# A minibinder against a sponge ABC transporter

An isoleucine sat at the middle of this site, on a helix that also presented tyrosines and a glutamate, with loops on either side. The target was ABC transporter G family member 23-like isoform X1 from Dysidea avara, possibly only one domain of it.

Target sequence: MGKPPGAPGHTVPGKDVGYMPQETALISEFTMLELMYYFGILYRMNMKYARKRTKLLRKLLNLPTIHRRCGLLSGDQKRRVSFALALLHEPPLFILDEPTVGIDPLLRVRIWRHLLHLTSAGNTTIVITTHYIEEARQAHVVGFMRSGKLLAQSKPDDLMRVFNVTMLEDVFLKLSEEEELSGLKRAIKSGSYAKSSEEQTERTPLMSGQMDDDCNAVMPPPLFSC

The starting design was an 83-residue minibinder that met the site with its third and fourth helices.

Starting sequence: MSDEEELKRLRKKLAKIYDKYMKDKSKKIVKEFKSLVKNIKNEDAKEFARFILKLLKRFSDNPKIVEELLDLAIDYLEWLANQ

Predicted structure:
């Protein structure tokens, strides 16, 4: 993904969406700063704006030295660069896959504070996947998924109140137990016994940048296969 | 001349430099691009071109990177001219 389509007047792909590029899309020969400016050009940013954004994101994400090649960065440094690239052009929608994995706890707090700040104006929407369940209680809406099924989707506080628990992890555990029990009951009713082999393998909280608490669609989402 | 006309002419000149580079892979690309940058009047295009020039100087020994930088520059100038 290095060049815009040849069609005139079309928006460059990725301009309206902030997406963390895969590590293989990082040019290993570029320094972190060169990569930021390169992607700024791909996102159709003027250079003055790209420079301003780069300075802010370097400080926010504690990015490494300007002369080190991306190929020599550690895995956690590469992820922080990828995260910076997702934030670079300030799109109205961010889709972030495990954005805080491998990042130290204090930096994770600072990152979440920034993301919440972005959503506070109501014109930015952020969708996050994460296995750090307790971080997801900061989200406006969280969705719990297991084995490609959406088990529940609502405000974190509402879910914890409904299940009478103080930890969002306990909501996921109770939802997983209910799904496993339902599968066992179906197997017993059909005359064949098979304990569900579904294990807790992945958690997928959802964060919206809209102050939209739209919970009226109880059965909308498609099933994801994990 | 208009900024649009300047940007289209700049892209055309860059395409000629690119075609020449694809034939000989010469490090003269750095001097040719530097000469192009000196003639740019549009401030956004000039700052962009200075960034590309810096990368070309650094990566002149790596033809794959030079090709990508030149492709990027052509595509960006085409986009900018159509704004």
């Amino acid at each position: 993904m290095g060049k815009p389509p040849g069609a005139p007047g079309h928006t460059v792909p990725g301009k309206d969406v902030g997406y963390m590029p895969q590590e293989t899309a990082l040019i290993s020969e570029f320094t972190m700063l060169e990569l930021m400016y390169y992607f700024g050009i791909l996102y159709r940013m003027n250079m003055k704006y790209a420079r301003k954004r780069t300075k802010l994101l370097r400080k926010l994400l504690n990015l490494p030295t300007i002369h080190r090649r991306c190929g020599l960065l550690s895995g956690d440094q590469k992820r922080r660069v990828s995260f910076a690239l997702a934030l670079l052009h300030e799109p109205p929608l961010f889709i972030l896959d495990e954005p805080t994995v491998g990042i130290d706890p204090l930096l994770r707090v600072r990152i979440w504070r920034h993301l919440l700040h972005l959503t506070s104006a109501g014109n930015t929407t952020i969708v996050i996947t994460t296995h750090y369940i307790e971080e997801a209680r900061q989200a406006h809406v969280v969705g719990f998924m297991r084995s490609g099924k959406l088990l529940a989707q609502s405000k974190p506080d509402d879910l914890m109140r409904v299940f009478n628990v103080t930890m969002l992890e306990d909501v996921f555990l109770k939802l997983s137990e209910e799904e496993e029990l339902s599968g066992l009951k179906r197997a017993i009713k059909s005359g064949s016994y098979a304990k569900s082999s579904e294990e807790q393998t992945e958690r997928t909280p959802l964060m919206s940048g809209q102050m939209d608490d739209d919970c009226n669609a109880v059965m909308p989402p498609p099933l994801f296969s994990c | 001349m208009s900024d649009e006309e300047e940007l289209k002419r700049l892209r055309k000149k860059l395409a000629k430099i690119y075609d020449k580079y694809m034939k000989d892979k010469s490090k003269k690309i750095v001097k040719e691009f530097k000469s192009l940058v000196k003639n740019i009047k549009n401030e956004d295009a000039k700052e962009f071109a200075r960034f590309i020039l810096k990368l070309l100087k650094r990566f002149s020994d790596n033809p794959k990177i030079v090709e990508e930088l030149l492709d990027l520059a052509i595509d960006y100038l085409e986009w900018l001219a159509n704004q």

All structures and changes in binding described here were computed, and none was checked by measurement. Each variant was made from the running best and compared with it.

## The connecting loop and the third helix

The first mutation, N62→H, lay in the binder loop between those helices, where the asparagine had no lasting contact with the target. It was predicted to destabilize the complex, and the starting design remained the running best. Histidine made no lasting contact either, so the interface did not explain the loss.

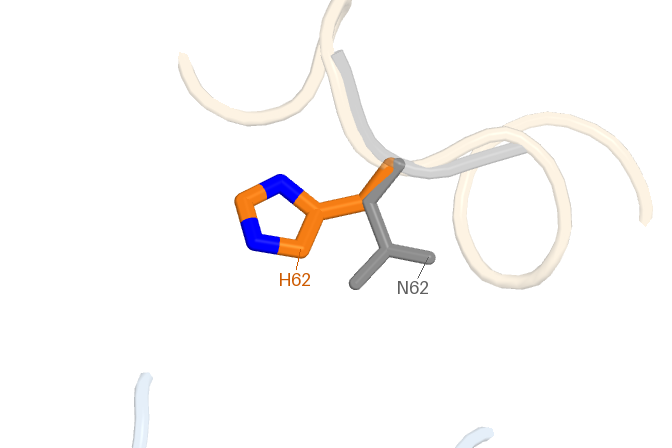
The N62→H site, with the old side chain in gray and the new one in orange; target residues, blue in these close-ups, are too distant to appear. Here and below, any dashes link polar atoms that lie close in one sampled model; the discussion ignores those that don't recur across predictions.

F51→Y added a hydroxyl to a third-helix ring that lay against the target's E34, Y37, Y38, I41 and M47. With it, predicted binding stayed about the same, and phenylalanine was kept. Tyrosine preserved most of the packing and hydrogen-bonded to the backbone of target E34 and Y38. Those bonds may only have repaid the cost of taking a hydroxyl out of water.

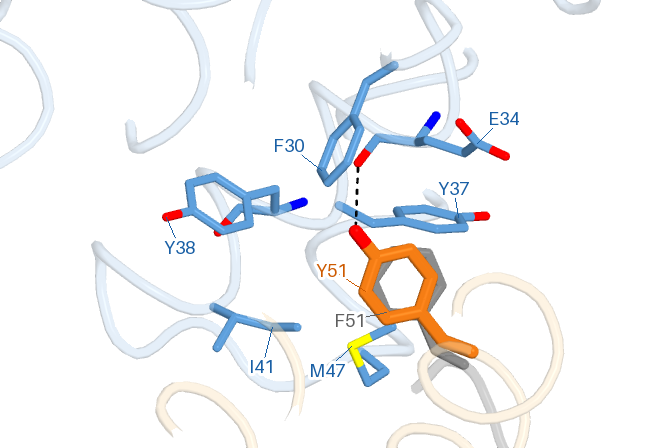
F51→Y among target residues F30, E34, Y37, Y38, I41 and M47.

R58→F replaced a third-helix arginine that formed a salt bridge with target E34 and a hydrogen bond to the backbone of target E29. The computed verdict was strongly destabilizing, and the variant was dropped. It could not be placed reliably on the target, so its contacts were unknown. A phenyl ring, however, can supply neither of the arginine's polar interactions.

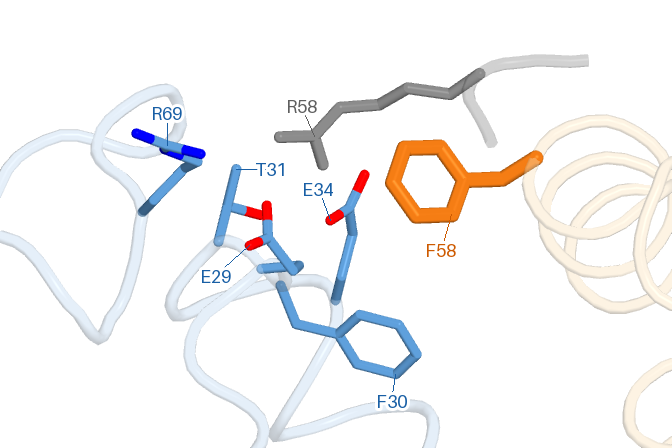
R58→F, overlaid on the earlier design's pose, beside target E29, F30, T31, E34 and R69.

## Around the central patch and its charged edges

On the binder's fourth helix, L72→F enlarged a side chain resting on target Y38, I41 and L42. The modelled complex was less stable, so leucine stayed. The ring reached the same residues, while binder Y76 lost its hydrogen bond to the backbone of target M45. The extra bulk probably fitted poorly in this space.

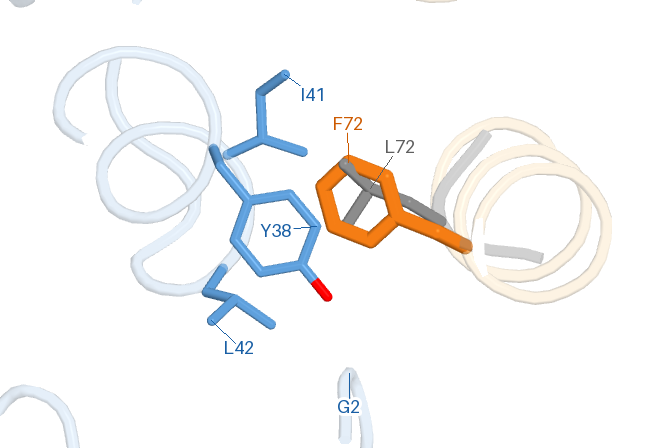
L72→F with target G2, Y38, I41 and L42.

E47→Q removed the charge from a third-helix glutamate that touched target M47 and paired with target R51. Binding was predicted to weaken greatly, and the mutation was discarded. Glutamine still touched M47, but the salt bridge was gone, as was binder Y76's backbone hydrogen bond. Since the two side chains are nearly the same shape, the missing charge was the likeliest cause.

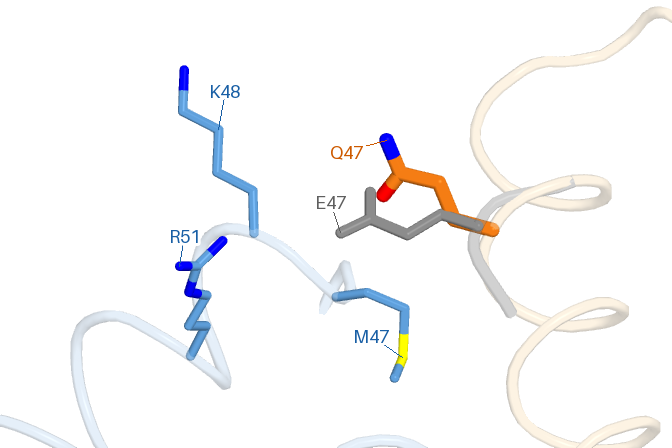
E47→Q near target M47, K48 and R51.

R58→Q put a neutral hydrogen-bonding group in place of the binder arginine that held target E29 and E34. The prediction classed it as destabilizing, and arginine was retained. Glutamine kept the bond to the E29 backbone but could not form the salt bridge with E34, which suggested that hydrogen bonding alone was insufficient here.

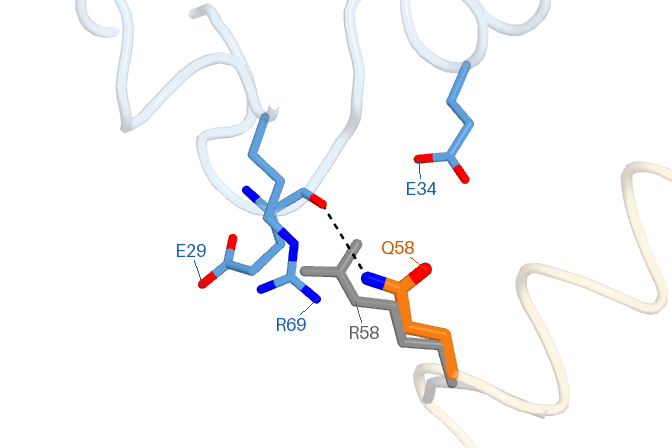
R58→Q, with the old binder overlaid on the new pose, beside target E29, E34 and R69.

D75→E lengthened a fourth-helix acid that only grazed target K3 and R44. This left the computed stability essentially unchanged and was not adopted. Glutamate did reach far enough to form salt bridges with both residues. Ion pairs between flexible, exposed side chains often yield little, because water competes for the charges, and that may have applied here.

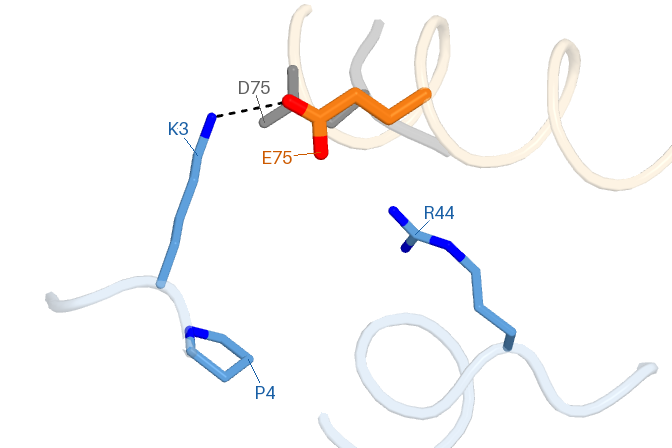
D75→E with target K3, P4 and R44.

R58→H placed a short, mostly uncharged ring where the binder's arginine had bonded to target E29 and E34. Predicted binding weakened, and the running best stood. Histidine leaned instead on target I27 and F30, and the binder shifted, gaining contacts with target Y37 and F30 while losing others with E29, E34 and M47. Every replacement at this position pointed to a need for arginine's positive charge and reach.

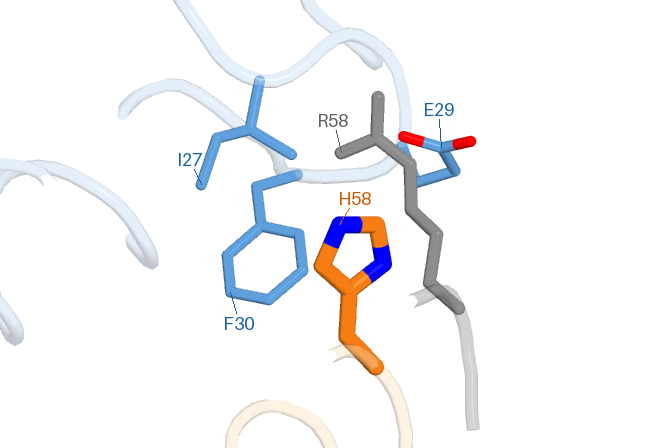
R58→H, with the old binder overlaid on the new pose, beside target I27, E29 and F30.

D44→Q changed a third-helix aspartate that lay against N46 in a target loop. The variant was scored as less favorable for predicted binding and was set aside. Glutamine only brushed target M45 and N46, and binder Y76 again lost its backbone hydrogen bond. The shorter side chain may have fitted the loop better, although length and charge changed together.

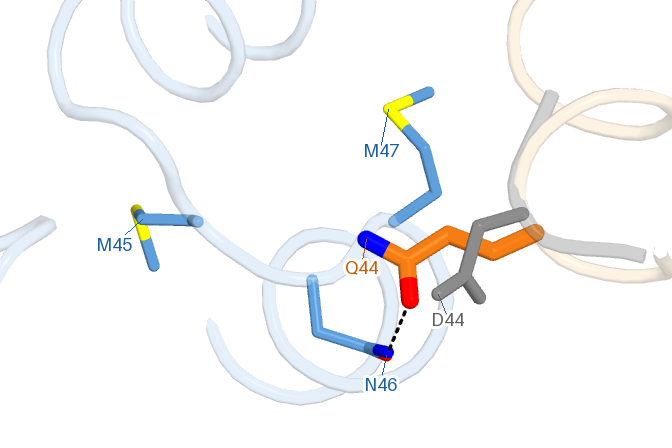
D44→Q beside target M45, N46 and M47.

L72→E brought a charge to the binder position covering target Y38, I41 and L42. It destabilized the modelled complex and went no further. Of those contacts, glutamate kept only L42, and it formed a salt bridge with target R44. That pairing apparently did not offset the cost of placing a carboxylate beside a nonpolar patch.

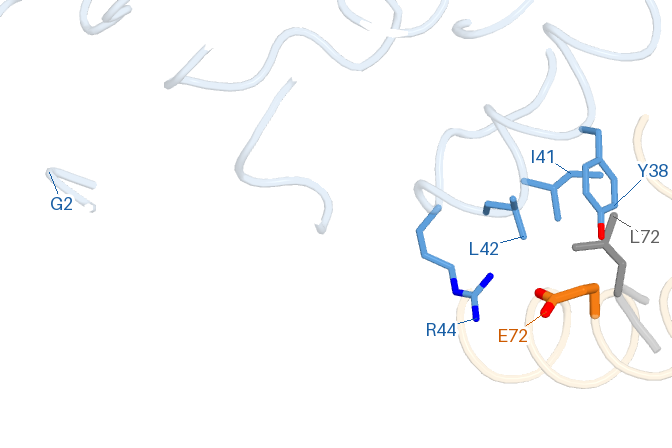
L72→E among target G2, Y38, I41, L42 and R44.

L55→F enlarged a third-helix leucine seated against target F30 and E34. Binding was expected to become much weaker, so leucine was kept. No trustworthy arrangement of the complex emerged, which left the reason uncertain. A rigid ring may have been too large for a position set between binder F51 and F59 on the contact face.

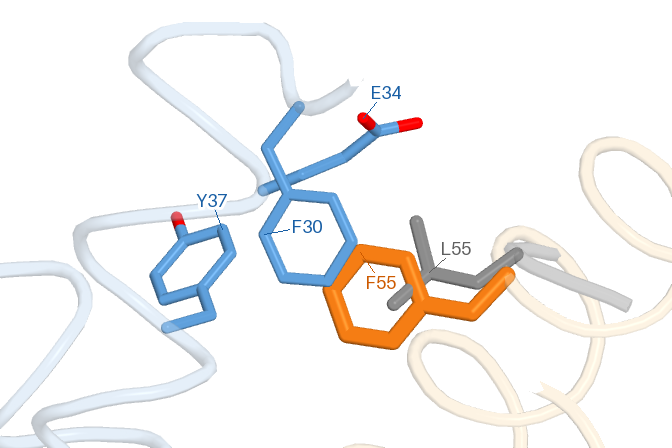
L55→F with target F30, E34 and Y37.

E47→D shortened the binder acid that touched target M47 and bridged to target R51. The computed verdict was stabilizing, and this variant became the running best. Aspartate made the same contacts, so these did not account for the gain. One possibility was that a shorter side chain gave up less freedom on pairing while retaining the charge that glutamine had lacked.

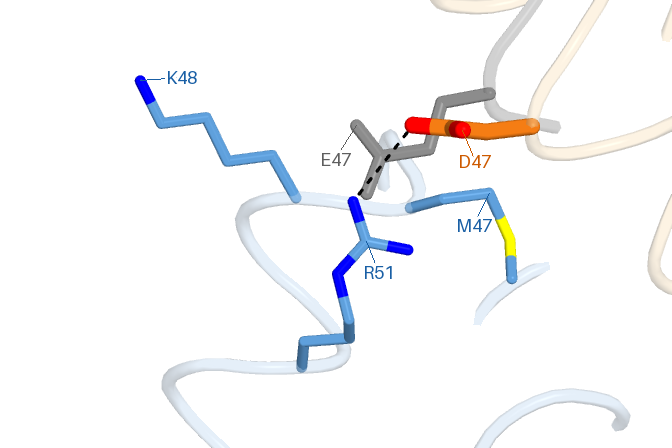
E47→D near target M47, K48 and R51.

## The aromatic surface and the methionine loop

In the design now carrying D47, E68→P altered a fourth-helix glutamate that made only glancing contact with target Y38. The predicted stability of the complex hardly changed, and the mutation was not kept. Proline touched target L26 instead. It usually disrupts helices, but its position near the start of this one may have made it tolerable.

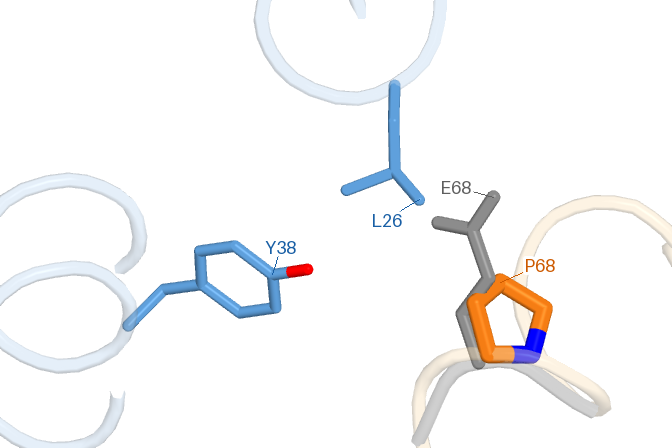
E68→P with target L26 and Y38.

F51→V trimmed the binder ring that spanned target E34, Y37, Y38, I41 and M47. Modelled binding stayed about level, and phenylalanine remained. Valine reached only Y37 and M47, while binder D44 gained a hydrogen bond to target N46 and binder Y76 came against target R44. These gains may have compensated. Together with the tyrosine variant, this suggested that a position with broad contacts could still accept quite different side chains.

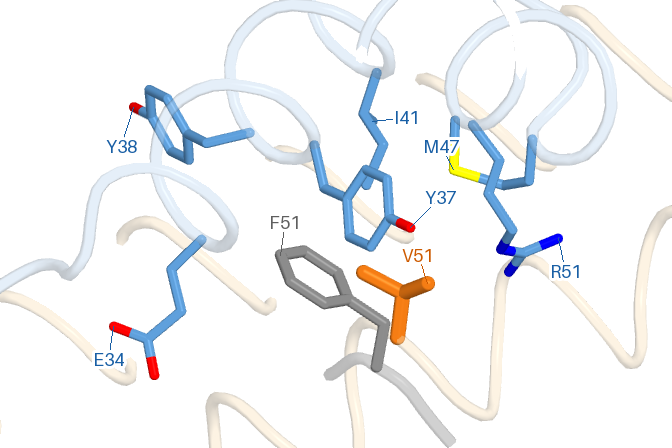
F51→V among target E34, Y37, Y38, I41, M47 and R51.

W79→Y exchanged the fourth-helix tryptophan lying against target R44 for a smaller aromatic residue. The prediction was neutral, so the running best did not change. Tyrosine also lay against R44, and binder D75 gained a salt bridge to that arginine. Either ring seemed able to offer it a suitable flat surface.

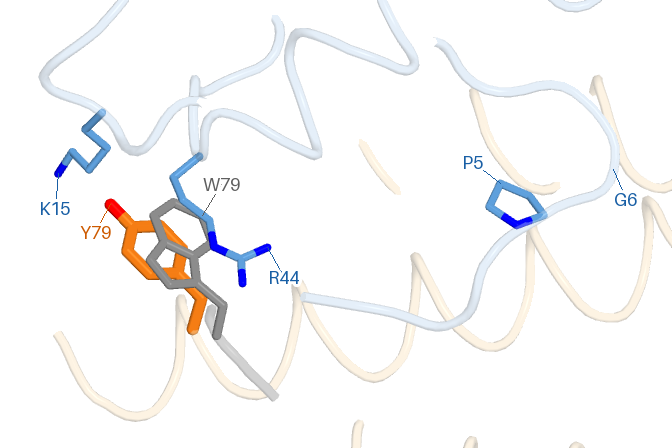
W79→Y with target P5, G6, K15 and R44.

F48→N put a small amide in place of a third-helix ring that, in the running best, rested on target I41. The complex was predicted to be more stable, and the mutation was carried forward alongside E47→D. Asparagine still touched I41 and added a hydrogen bond to the backbone of target M45, which binder Y76 no longer bonded.

Elsewhere, binder D44 settled against target N46, binder I52 against target I41, and binder D75 paired with target R44. Binder D47 lost its contacts with target M47 and R51. Removing the ring probably let the helices seat differently while the amide satisfied the loop backbone, but no single contact could be credited.

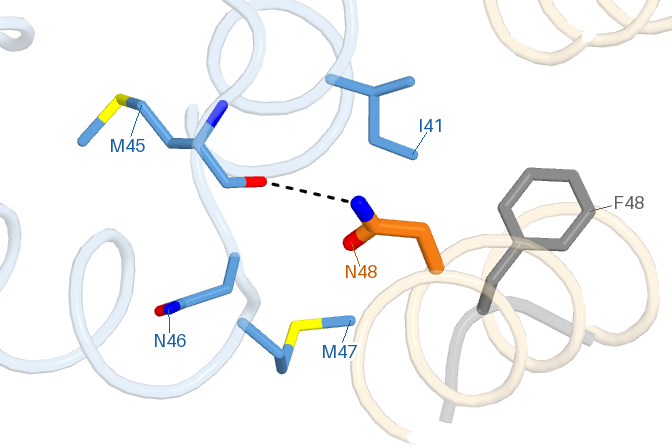
F48→N beside target I41, M45, N46 and M47.

With both mutations in place, L72→A cut back the binder leucine on target Y38, I41 and L42. Binding was predicted to remain much the same, and leucine was retained. Alanine only skimmed Y38 and L42, while binder F51 gained contact with Y38, perhaps making up the difference. Position 72 thus seemed more sensitive to added bulk or charge than to lost packing, although those mutations had been made in the starting design.

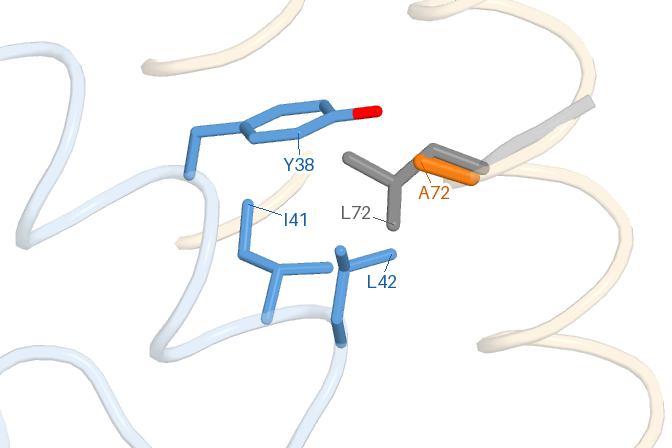
L72→A with target Y38, I41 and L42.

## The assembled interface

The best design overall was E47→D/F48→N. Its predicted binding was far better than that of the starting design, and its interface was modelled with confidence.

Final sequence: MSDEEELKRLRKKLAKIYDKYMKDKSKKIVKEFKSLVKNIKNEDAKDNARFILKLLKRFSDNPKIVEELLDLAIDYLEWLANQ

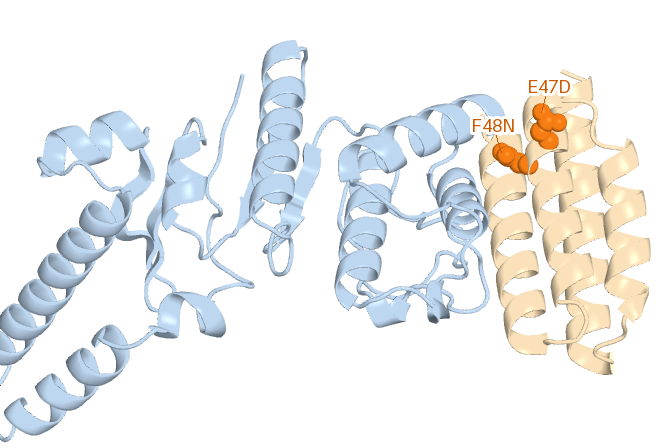
The final complex, with the target in pale blue, the binder in pale orange and the side chains changed by E47→D/F48→N as orange spheres.

The predictions favored nonpolar cover for the target's helical patch and neighboring F30, supplied by binder F51, I52, L55, F59, I65, L69, L72 and Y76. They disfavored phenylalanine at binder positions 55 and 72 and glutamate at 72. Tyrosine or valine at 51 and alanine at 72 were tolerated without benefit.

At one edge, they favored arginine at binder position 58, meeting target E34 and the E29 backbone, over neutral or aromatic replacements. At the other, they favored short polar residues: aspartate at 44 against target N46, asparagine at 48 for the target M45 backbone, and aspartate at 47. Glutamine at 47 was strongly disfavored, although the salt bridge from that position was absent in the final model. Target R44 accepted either tryptophan or tyrosine at binder position 79, and lengthening the acid at 75 to add exposed salt bridges brought no predicted gain.